# Substitutions in a helical minibinder against ribosomal protein uS9

The starting design is a 78-residue minibinder with three helices, modelled against bacterial uS9, a protein of the small ribosomal subunit. Its first two helices lie across the target's strands, and its third sits beside the arginine-rich tail.

Target sequence: MNVAERYFEGIGRRKTSTARVRIYTGSKASVVNDVPAEEYFDARGEYADVISPLAISGKEKEMYFTAHVVGGGITGQREAVRLGIARALIEMDETLKPDLRKKGLVTRDPRMVERKKYNRRKARKKPQFSKR

Starting binder sequence: ELSDDELVLAMYYKLKDIMKEYREEYGNDELMDKVYDEAMDDFMKMVEEMIKNGGREGLEELYENMDEYVEELIEKNQ

Co-folded model of the target and the binder:
Amino acid sequence: MNVAERYFEGIGRRKTSTARVRIYTGSKASVVNDVPAEEYFDARGEYADVISPLAISGKEKEMYFTAHVVGGGITGQREAVRLGIARALIEMDETLKPDLRKKGLVTRDPRMVERKKYNRRKARKKPQFSKR
Amino acid sequence: ELSDDELVLAMYYKLKDIMKEYREEYGNDELMDKVYDEAMDDFMKMVEEMIKNGGREGLEELYENMDEYVEELIEKNQ
């Protein structure tokens, strides 16, 4: 079967924290760095804050997430994961974007336009040294 | 010049765009899923190294050479 519906993915950055987040349909426990998310963010209110994009979107009970987070302290990581969840939801359903933005859960378009888009050569299978 | 935050985001979206092109070219979604997951694991490790050790060189090198890198991963996973 096609793989298009396995997960939706988003990236979140906050301070020095970077989170890659995938959301899935189902009611399994969410995880962060292979640890249950409620244990990873175990201070009162932290977990609820992290999953607020799912709660606001009405998906809290039907979706779970996995996150790989690097860098920063716990506050930055929490916010990075939250932002990653929000961006994954927008990838799933762009109509969620206005509500998520209104609640401050996503602040700007995550896509950066690379100014130096250049012609890429796809002839690398038998390369001469390709010049840039 | 790109800040660290901008570099990480630019890398992420460039990889997604390039993988979309390779999926269309090869037509083998299972292979491309394996390649993407491996590339993303390497990307996250490079981001972690940048944060811990300060150097951006690995990320910048990957950014400049992403097509070659992906093609090597495709060869590896065939």

Binder residues Leu9, Tyr12, Tyr13 and Phe43 gather around target Ile11, while binder Met44 rests on target Thr18, Arg20, His68 and Val70. Target Glu9 takes hydrogen bonds from binder Tyr12 and Tyr36 and a salt bridge from binder Lys16. Around them, acidic binder side chains pair with target arginines.

All structures and outcomes here come from computational prediction and assessment of the interface, with nothing measured in the lab. Each variant makes substitutions in the current lead, the best binder up to that point.

## Val47 to Ala and Asp67 to Gln

What happens when Val47 shrinks and Asp67 loses its charge? The variant is predicted to bind worse than the starting design. Binder Val47 originally rests on target Thr18, and binder Asp67 pairs with target Arg120. Either loss could matter, but the variant cannot be placed reliably on the target, so its new contacts are unknown.

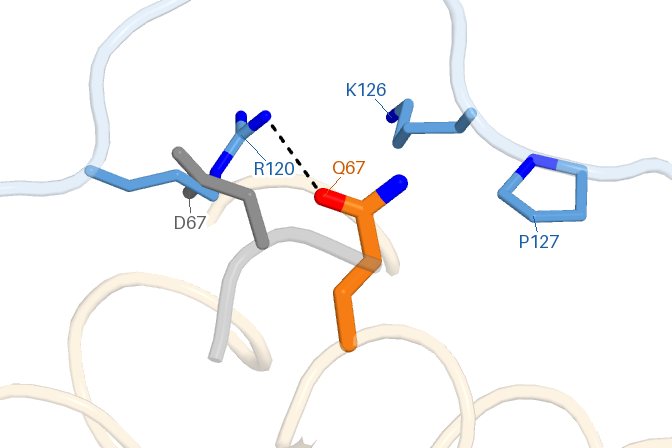
Binder Asp67 to Gln near target Arg120, Lys126 and Pro127, with the old side chain in gray, the new one in orange and target residues in blue. In every panel, a dashed line is a polar contact in that particular model; the text counts only contacts that most of the models share.

## Ala10 to Leu and Glu68 to Val

How do two more hydrophobic side chains fare? The variant scores about level with the starting design, which stays the lead. Binder Val68 gives up glutamate's salt bridge to target Arg124, and binder Leu10 finds no stable partner. In the shifted pose, binder Glu71 pairs with that arginine, which may compensate.

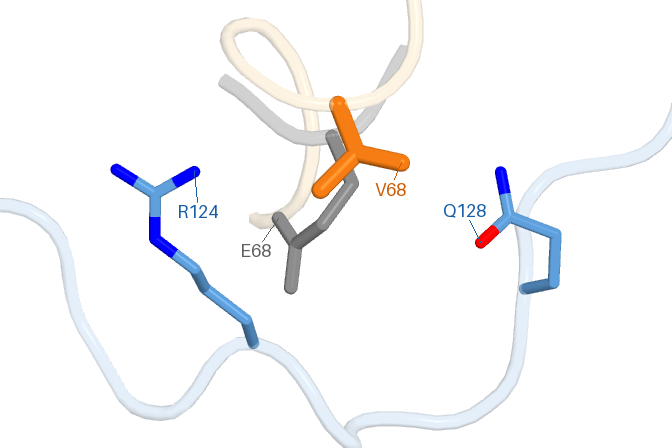
Binder Glu68 to Val, with target Arg124 and Gln128.

## Tyr12 to Glu and Glu71 to Gln

What follows from an acid at 12 and an amide at 71? This variant is predicted to bind far worse, and its pose is too uncertain to read. In the lead, binder Tyr12 hydrogen-bonds to target Glu9 and lies against target Ile11, while binder Glu71 touches target Arg124. Replacing the ring with a negative charge near another acid is a plausible cause, though the two substitutions are not separated.

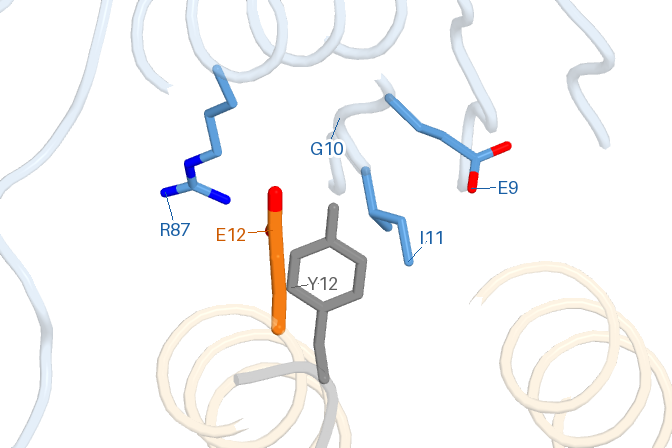
Binder Tyr12 to Glu, with target Glu9, Ile11 and Arg87.

## Glu48 to Asp and Glu64 to Asp

Does it matter if two acids each become a carbon shorter? The pair is expected to enhance affinity, and this variant becomes the current lead. Binder Asp48 keeps the contact with target Val70. The pose shifts, and binder Asp64 forms a salt bridge with target Arg121, where glutamate had no lasting partner. Either substitution could account for the gain.

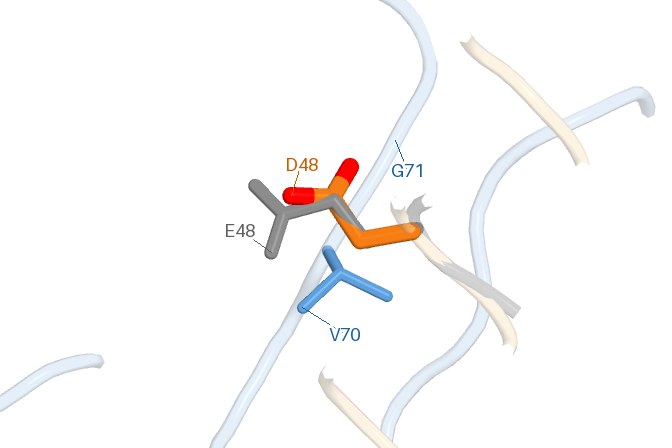
Binder Glu48 to Asp, with target Val70 and Gly71.

## Asp64 to Val and Glu68 to Met

What if two acids on the third helix turn hydrophobic? The variant scores below the current lead. Binder Val64 loses the salt bridge to target Arg121 and only grazes target Lys116. Binder Met68 comes to lie against that arginine, but nonpolar contact may be a poor exchange for negative charge beside such a basic tail.

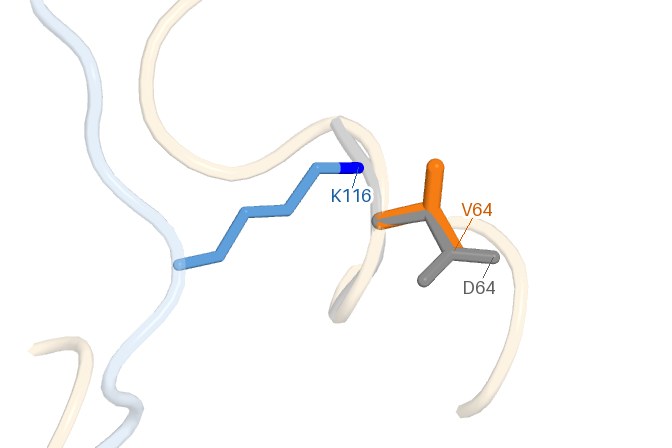
Binder Asp64 to Val near target Lys116, with the old binder overlaid on the new pose.

## Lys16 to Gln and Glu68 to Arg

How does the binder respond to losing one positive charge and gaining another? It is predicted to bind worse. Binder Lys16 bridges target Glu9 and Glu91, whereas neutral glutamine only brushes the first. Binder Arg68 finds no regular partner, and the link from binder Asp64 to target Arg121 disappears. Both the lost pairings and the added positive charge near the tail could contribute.

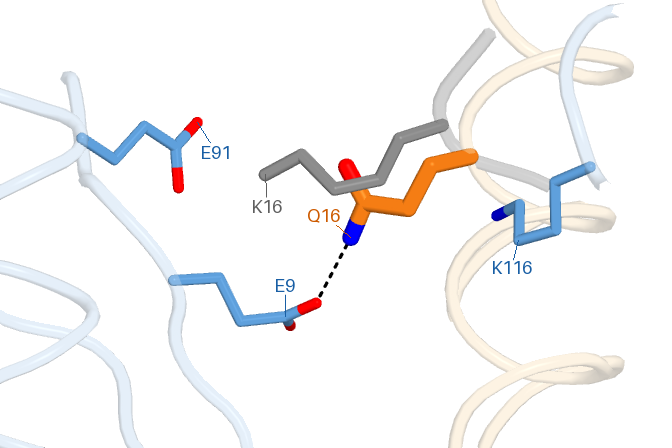
Binder Lys16 to Gln, with target Glu9, Glu91 and Lys116.

## Tyr69 to Met

What does a flexible chain do in place of this ring? Predicted binding is essentially unchanged, so the lead keeps tyrosine. Neither side chain makes consistent contact with the target. The pose shifts and binder Asp64 again parts from target Arg121, which suggests that this salt bridge is dispensable.

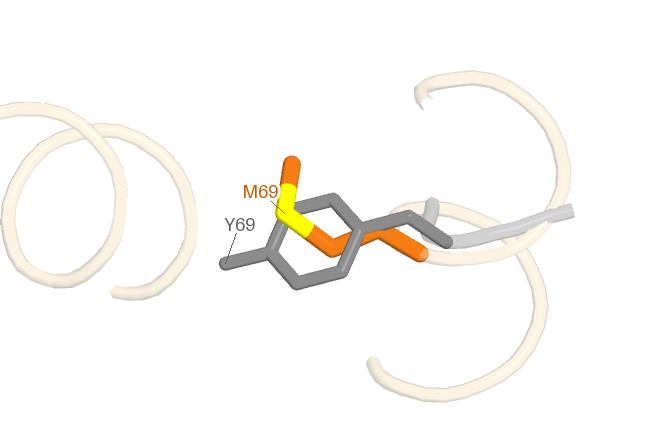
Binder Tyr69 to Met, with the old binder overlaid on the new pose and no target residue near enough to draw.

## Ile51 to Asp

What happens when a hydrophobic contact residue becomes an acid? The variant is predicted to bind far better and becomes the current lead. Binder Ile51 sits against target Thr16 and Gly71. Aspartate keeps the threonine contact and adds a salt bridge to target Arg13.

This substitution comes alone, so the gain belongs to it. The likely reason is that a short carboxylate suits this polar, positively charged spot better than a branched hydrocarbon. The gain comes even though the shifted pose separates binder Asp64 from target Arg121.

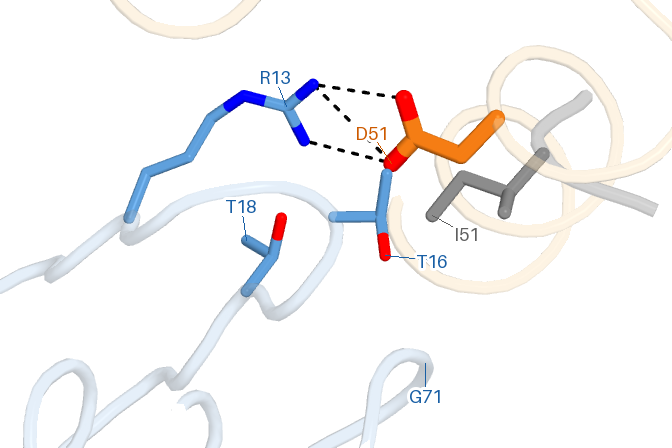
Binder Ile51 to Asp, with target Arg13, Thr16, Thr18 and Gly71.

## Glu71 to Lys

What does reversing the charge at 71 do? The variant scores about the same as the lead and is not kept. Binder Glu71 has a salt bridge with target Arg124, and lysine makes no lasting contact. This pairing with the tail apparently adds little, a reminder that salt bridges in a model differ in worth.

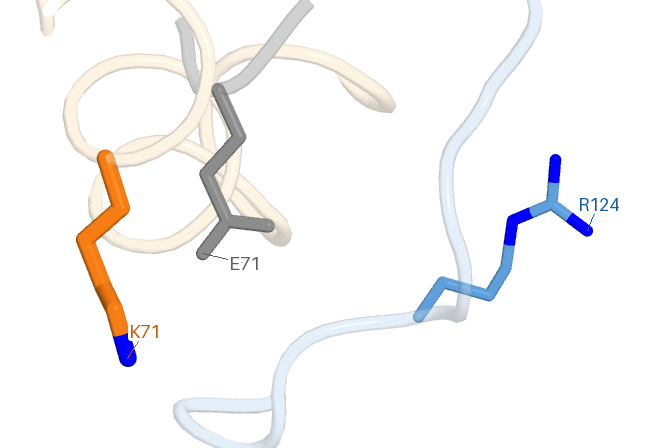
Binder Glu71 to Lys, with target Arg124.

## Asp37 to Trp and Asn65 to Tyr

How do two new aromatic rings fare? They are expected to reduce affinity. Binder Trp37 lies against target Tyr7 and Arg22 and hydrogen-bonds to the tyrosine, but aspartate's salt bridge to the arginine is gone. Binder Tyr65 only skims target Phe129. The charge pair may be worth more than the added surface, although the effect of position 65 cannot be separated.

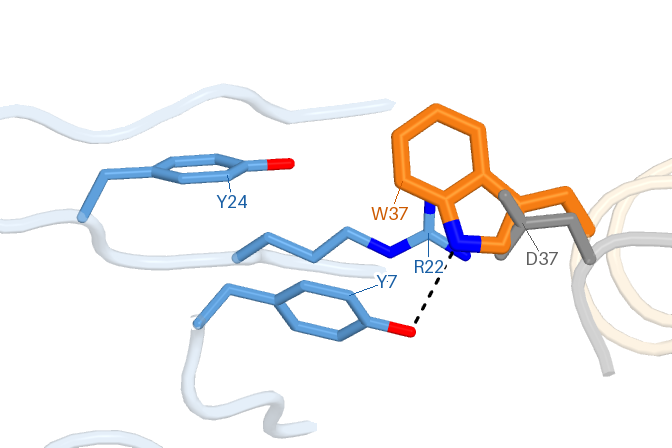
Binder Asp37 to Trp, with target Tyr7, Arg22 and Tyr24.

## Asp4 to Leu and Tyr36 to Phe

What comes of removing the polar groups at 4 and 36? The variant scores below the lead. Binder position 4 hardly reaches target Arg13 with either side chain. Binder Phe36 still touches target Glu9 but lacks the hydroxyl to hydrogen-bond with it, and binder Lys16 loses its salt bridge there too. Weakening this polar network is the likelier cause, despite new contacts with target Arg20 and Arg87.

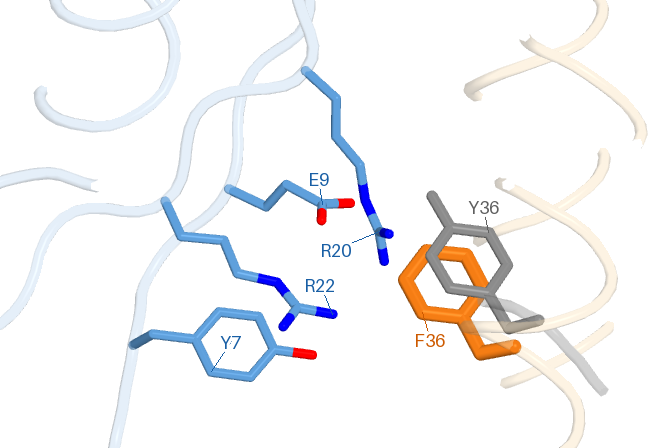
Binder Tyr36 to Phe, with target Tyr7, Glu9, Arg20 and Arg22.

## Leu2 to Ile and Glu6 to Asp

Do two conservative substitutions near the binder's N-terminus make a difference? The variant is predicted to bind better and takes over as the current lead. Binder Leu2 only grazes target Val113, whereas Ile2 settles against target Lys117 and Tyr118 in a shifted pose. Binder Asp6 retains glutamate's contact with target Val113 and adds a salt bridge to target Arg108. Both positions gain contacts, so neither can take sole credit.

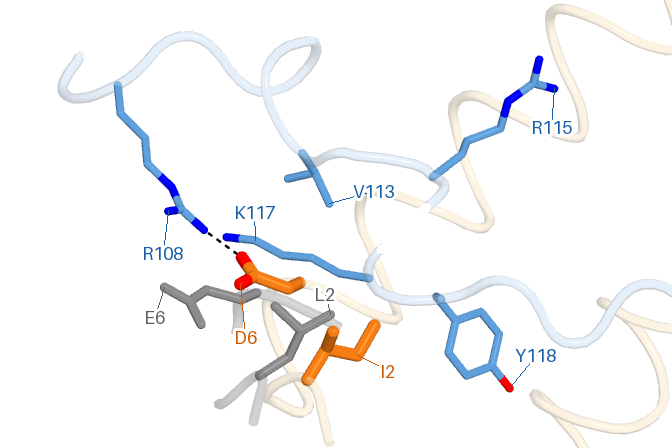
Binder Glu6 to Asp and Leu2 to Ile, with target Arg108, Val113, Lys117 and Tyr118.

## Tyr12 to Trp

How does a larger ring do at position 12? It is expected to reduce affinity. Binder Trp12 keeps the hydrogen bond to target Glu9 and the contact with target Ile11, and also reaches target Gly10. However, the pose moves, breaking the bonds from binder Lys16 to target Glu9 and from binder Tyr63 to the backbone of target Tyr118. The extra bulk may cost more elsewhere than the new contacts return.

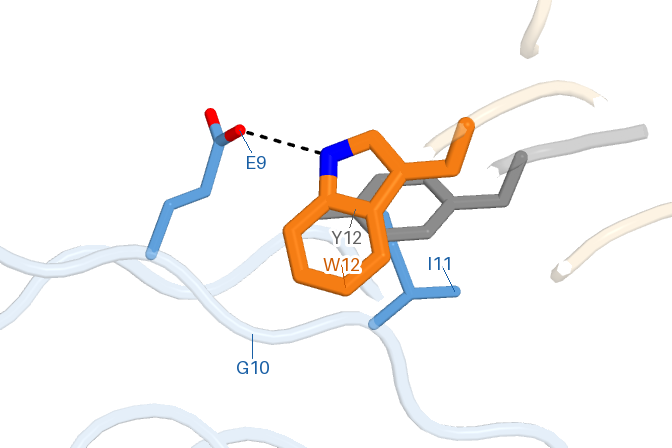
Binder Tyr12 to Trp, with target Glu9, Gly10 and Ile11.

## Ile2 to Leu and Asp51 to Ile

What if these two positions return to their starting residues? The variant scores far below the lead. Binder Ile51 still touches target Thr16 but cannot pair with target Arg13, and binder Leu2 lets go of target Lys117 and Tyr118. The earlier result for Asp51 alone suggests that its loss explains much of the drop, though position 2 may add to it.

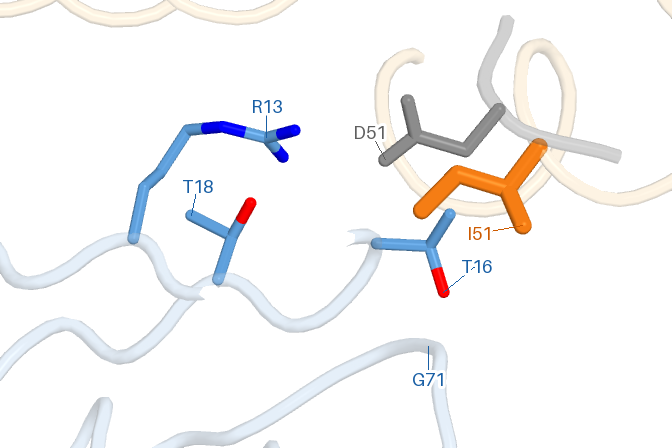
Binder Asp51 to Ile, with target Arg13, Thr16, Thr18 and Gly71.

## Ala10 to Leu and Glu57 to Lys

What do a larger side chain at 10 and a charge reversal at 57 bring? Predicted binding stays about level, and the lead is unchanged. Binder Leu10 now reaches target Pro110, Arg111, Glu114 and Tyr118, while binder position 57 remains without a stable partner. The shift also draws binder Asp6 close to target Glu114, a meeting of like charges that may offset the added packing.

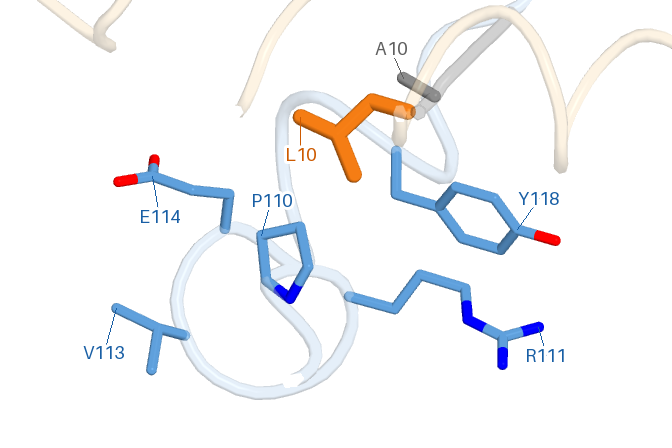
Binder Ala10 to Leu, with target Pro110, Arg111, Glu114 and Tyr118.

## Lys14 to Gln and Glu71 to Asp

What results from neutralizing Lys14 and shortening Glu71? The variant scores on a par with the lead and is not carried forward. Binder Lys14 sits near the like charge of target Arg121, whereas Gln14 rests on target Tyr118. Binder position 71 loses a faint contact with target Gln128. Removing a repulsion looks helpful, so the contacts do not explain the tie.

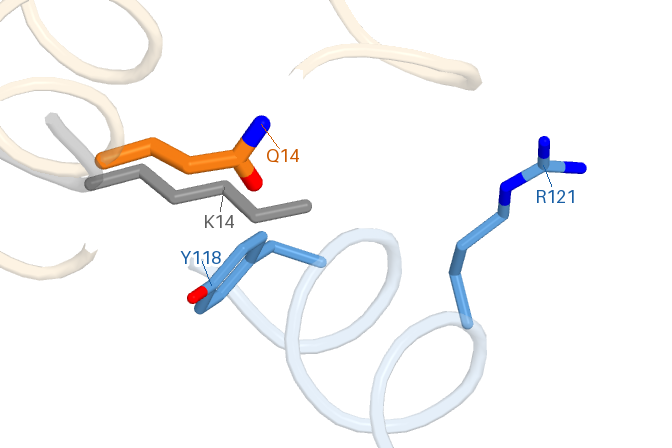
Binder Lys14 to Gln, with target Tyr118 and Arg121.

## Asp4 to Asn and Ala39 to Ser

Do an amide at 4 and a hydroxyl at 39 change anything? Expected affinity is much the same, and the lead stands. Binder position 4 stays at the fringe of target Arg13, and binder position 39 has no regular target contact either way. This tolerance at 4 fits the idea that Tyr36 to Phe drove the earlier loss.

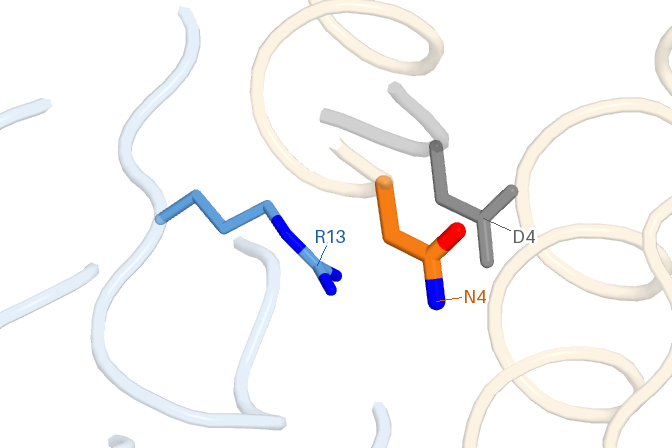
Binder Asp4 to Asn, with target Arg13.

## Ala10 to Leu

What does this leucine do by itself? It scores about even with the lead, so alanine stays. Where binder Ala10 just brushes target Val113, leucine lies against target Pro110, Arg111, Glu114 and Tyr118. The shifted binder also gains contacts with target Arg121 and Arg124. Why these additions bring no predicted benefit is not apparent from the contacts.

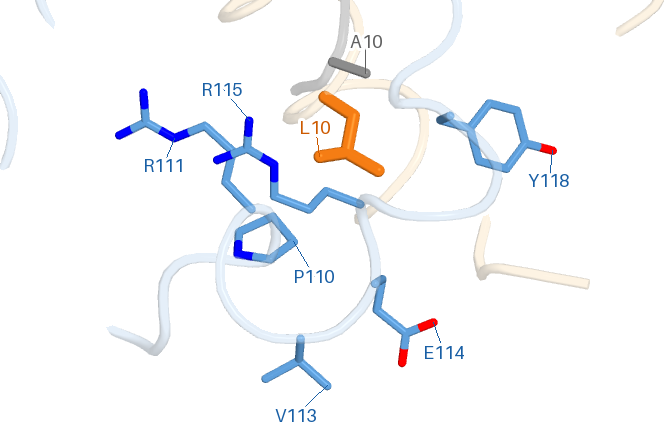
Binder Ala10 to Leu, with target Pro110, Arg111, Val113, Glu114 and Tyr118.

## The final design and what uS9 asks of a binder

The best design overall is the lead established by Leu2 to Ile and Glu6 to Asp, which also carries Glu48 to Asp, Glu64 to Asp and Ile51 to Asp. It is predicted to bind far better than the starting design, and its interface is modelled with confidence.

Final binder sequence: EISDDDLVLAMYYKLKDIMKEYREEYGNDELMDKVYDEAMDDFMKMVDEMDKNGGREGLEELYDNMDEYVEELIEKNQ

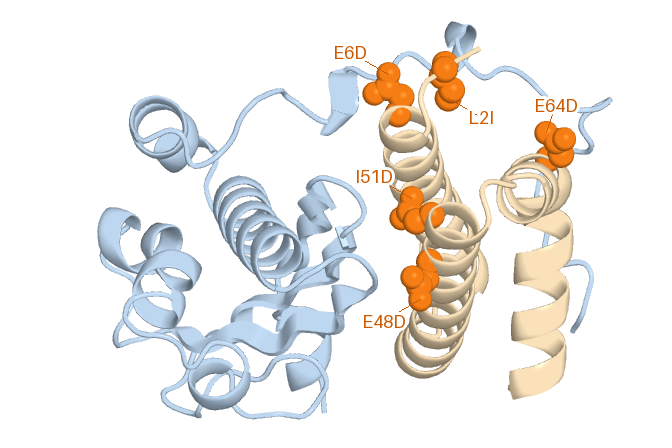
The final complex, with the target in pale blue, the binder in pale orange and side chains that differ from the start as orange spheres.

The predictions favor short acids placed beside particular target arginines. The clearest case is binder Asp51 with target Arg13. Binder Asp6 with target Arg108 and binder Asp37 with target Arg22 fit the pattern, although their evidence comes from paired substitutions, as does that for binder Ile2, Asp48 and Asp64.

They also favor keeping the network around target Glu9: tyrosine at binder position 12 and, probably, tyrosine at 36 and lysine at 16. Beside it, binder Phe43, Met44 and Val47 provide hydrophobic packing on the target's strands, though none is tested alone.

The substitutions to avoid are a return to isoleucine at binder position 51, tryptophan or probably an acid at 12, and likely a bulky ring in place of Asp37. Near the target's tail, the salt bridge from binder Glu71 and extra packing at binder position 10 make little predicted difference. A well-placed polar partner beside the target's strands appears to count for more than simply adding contacts.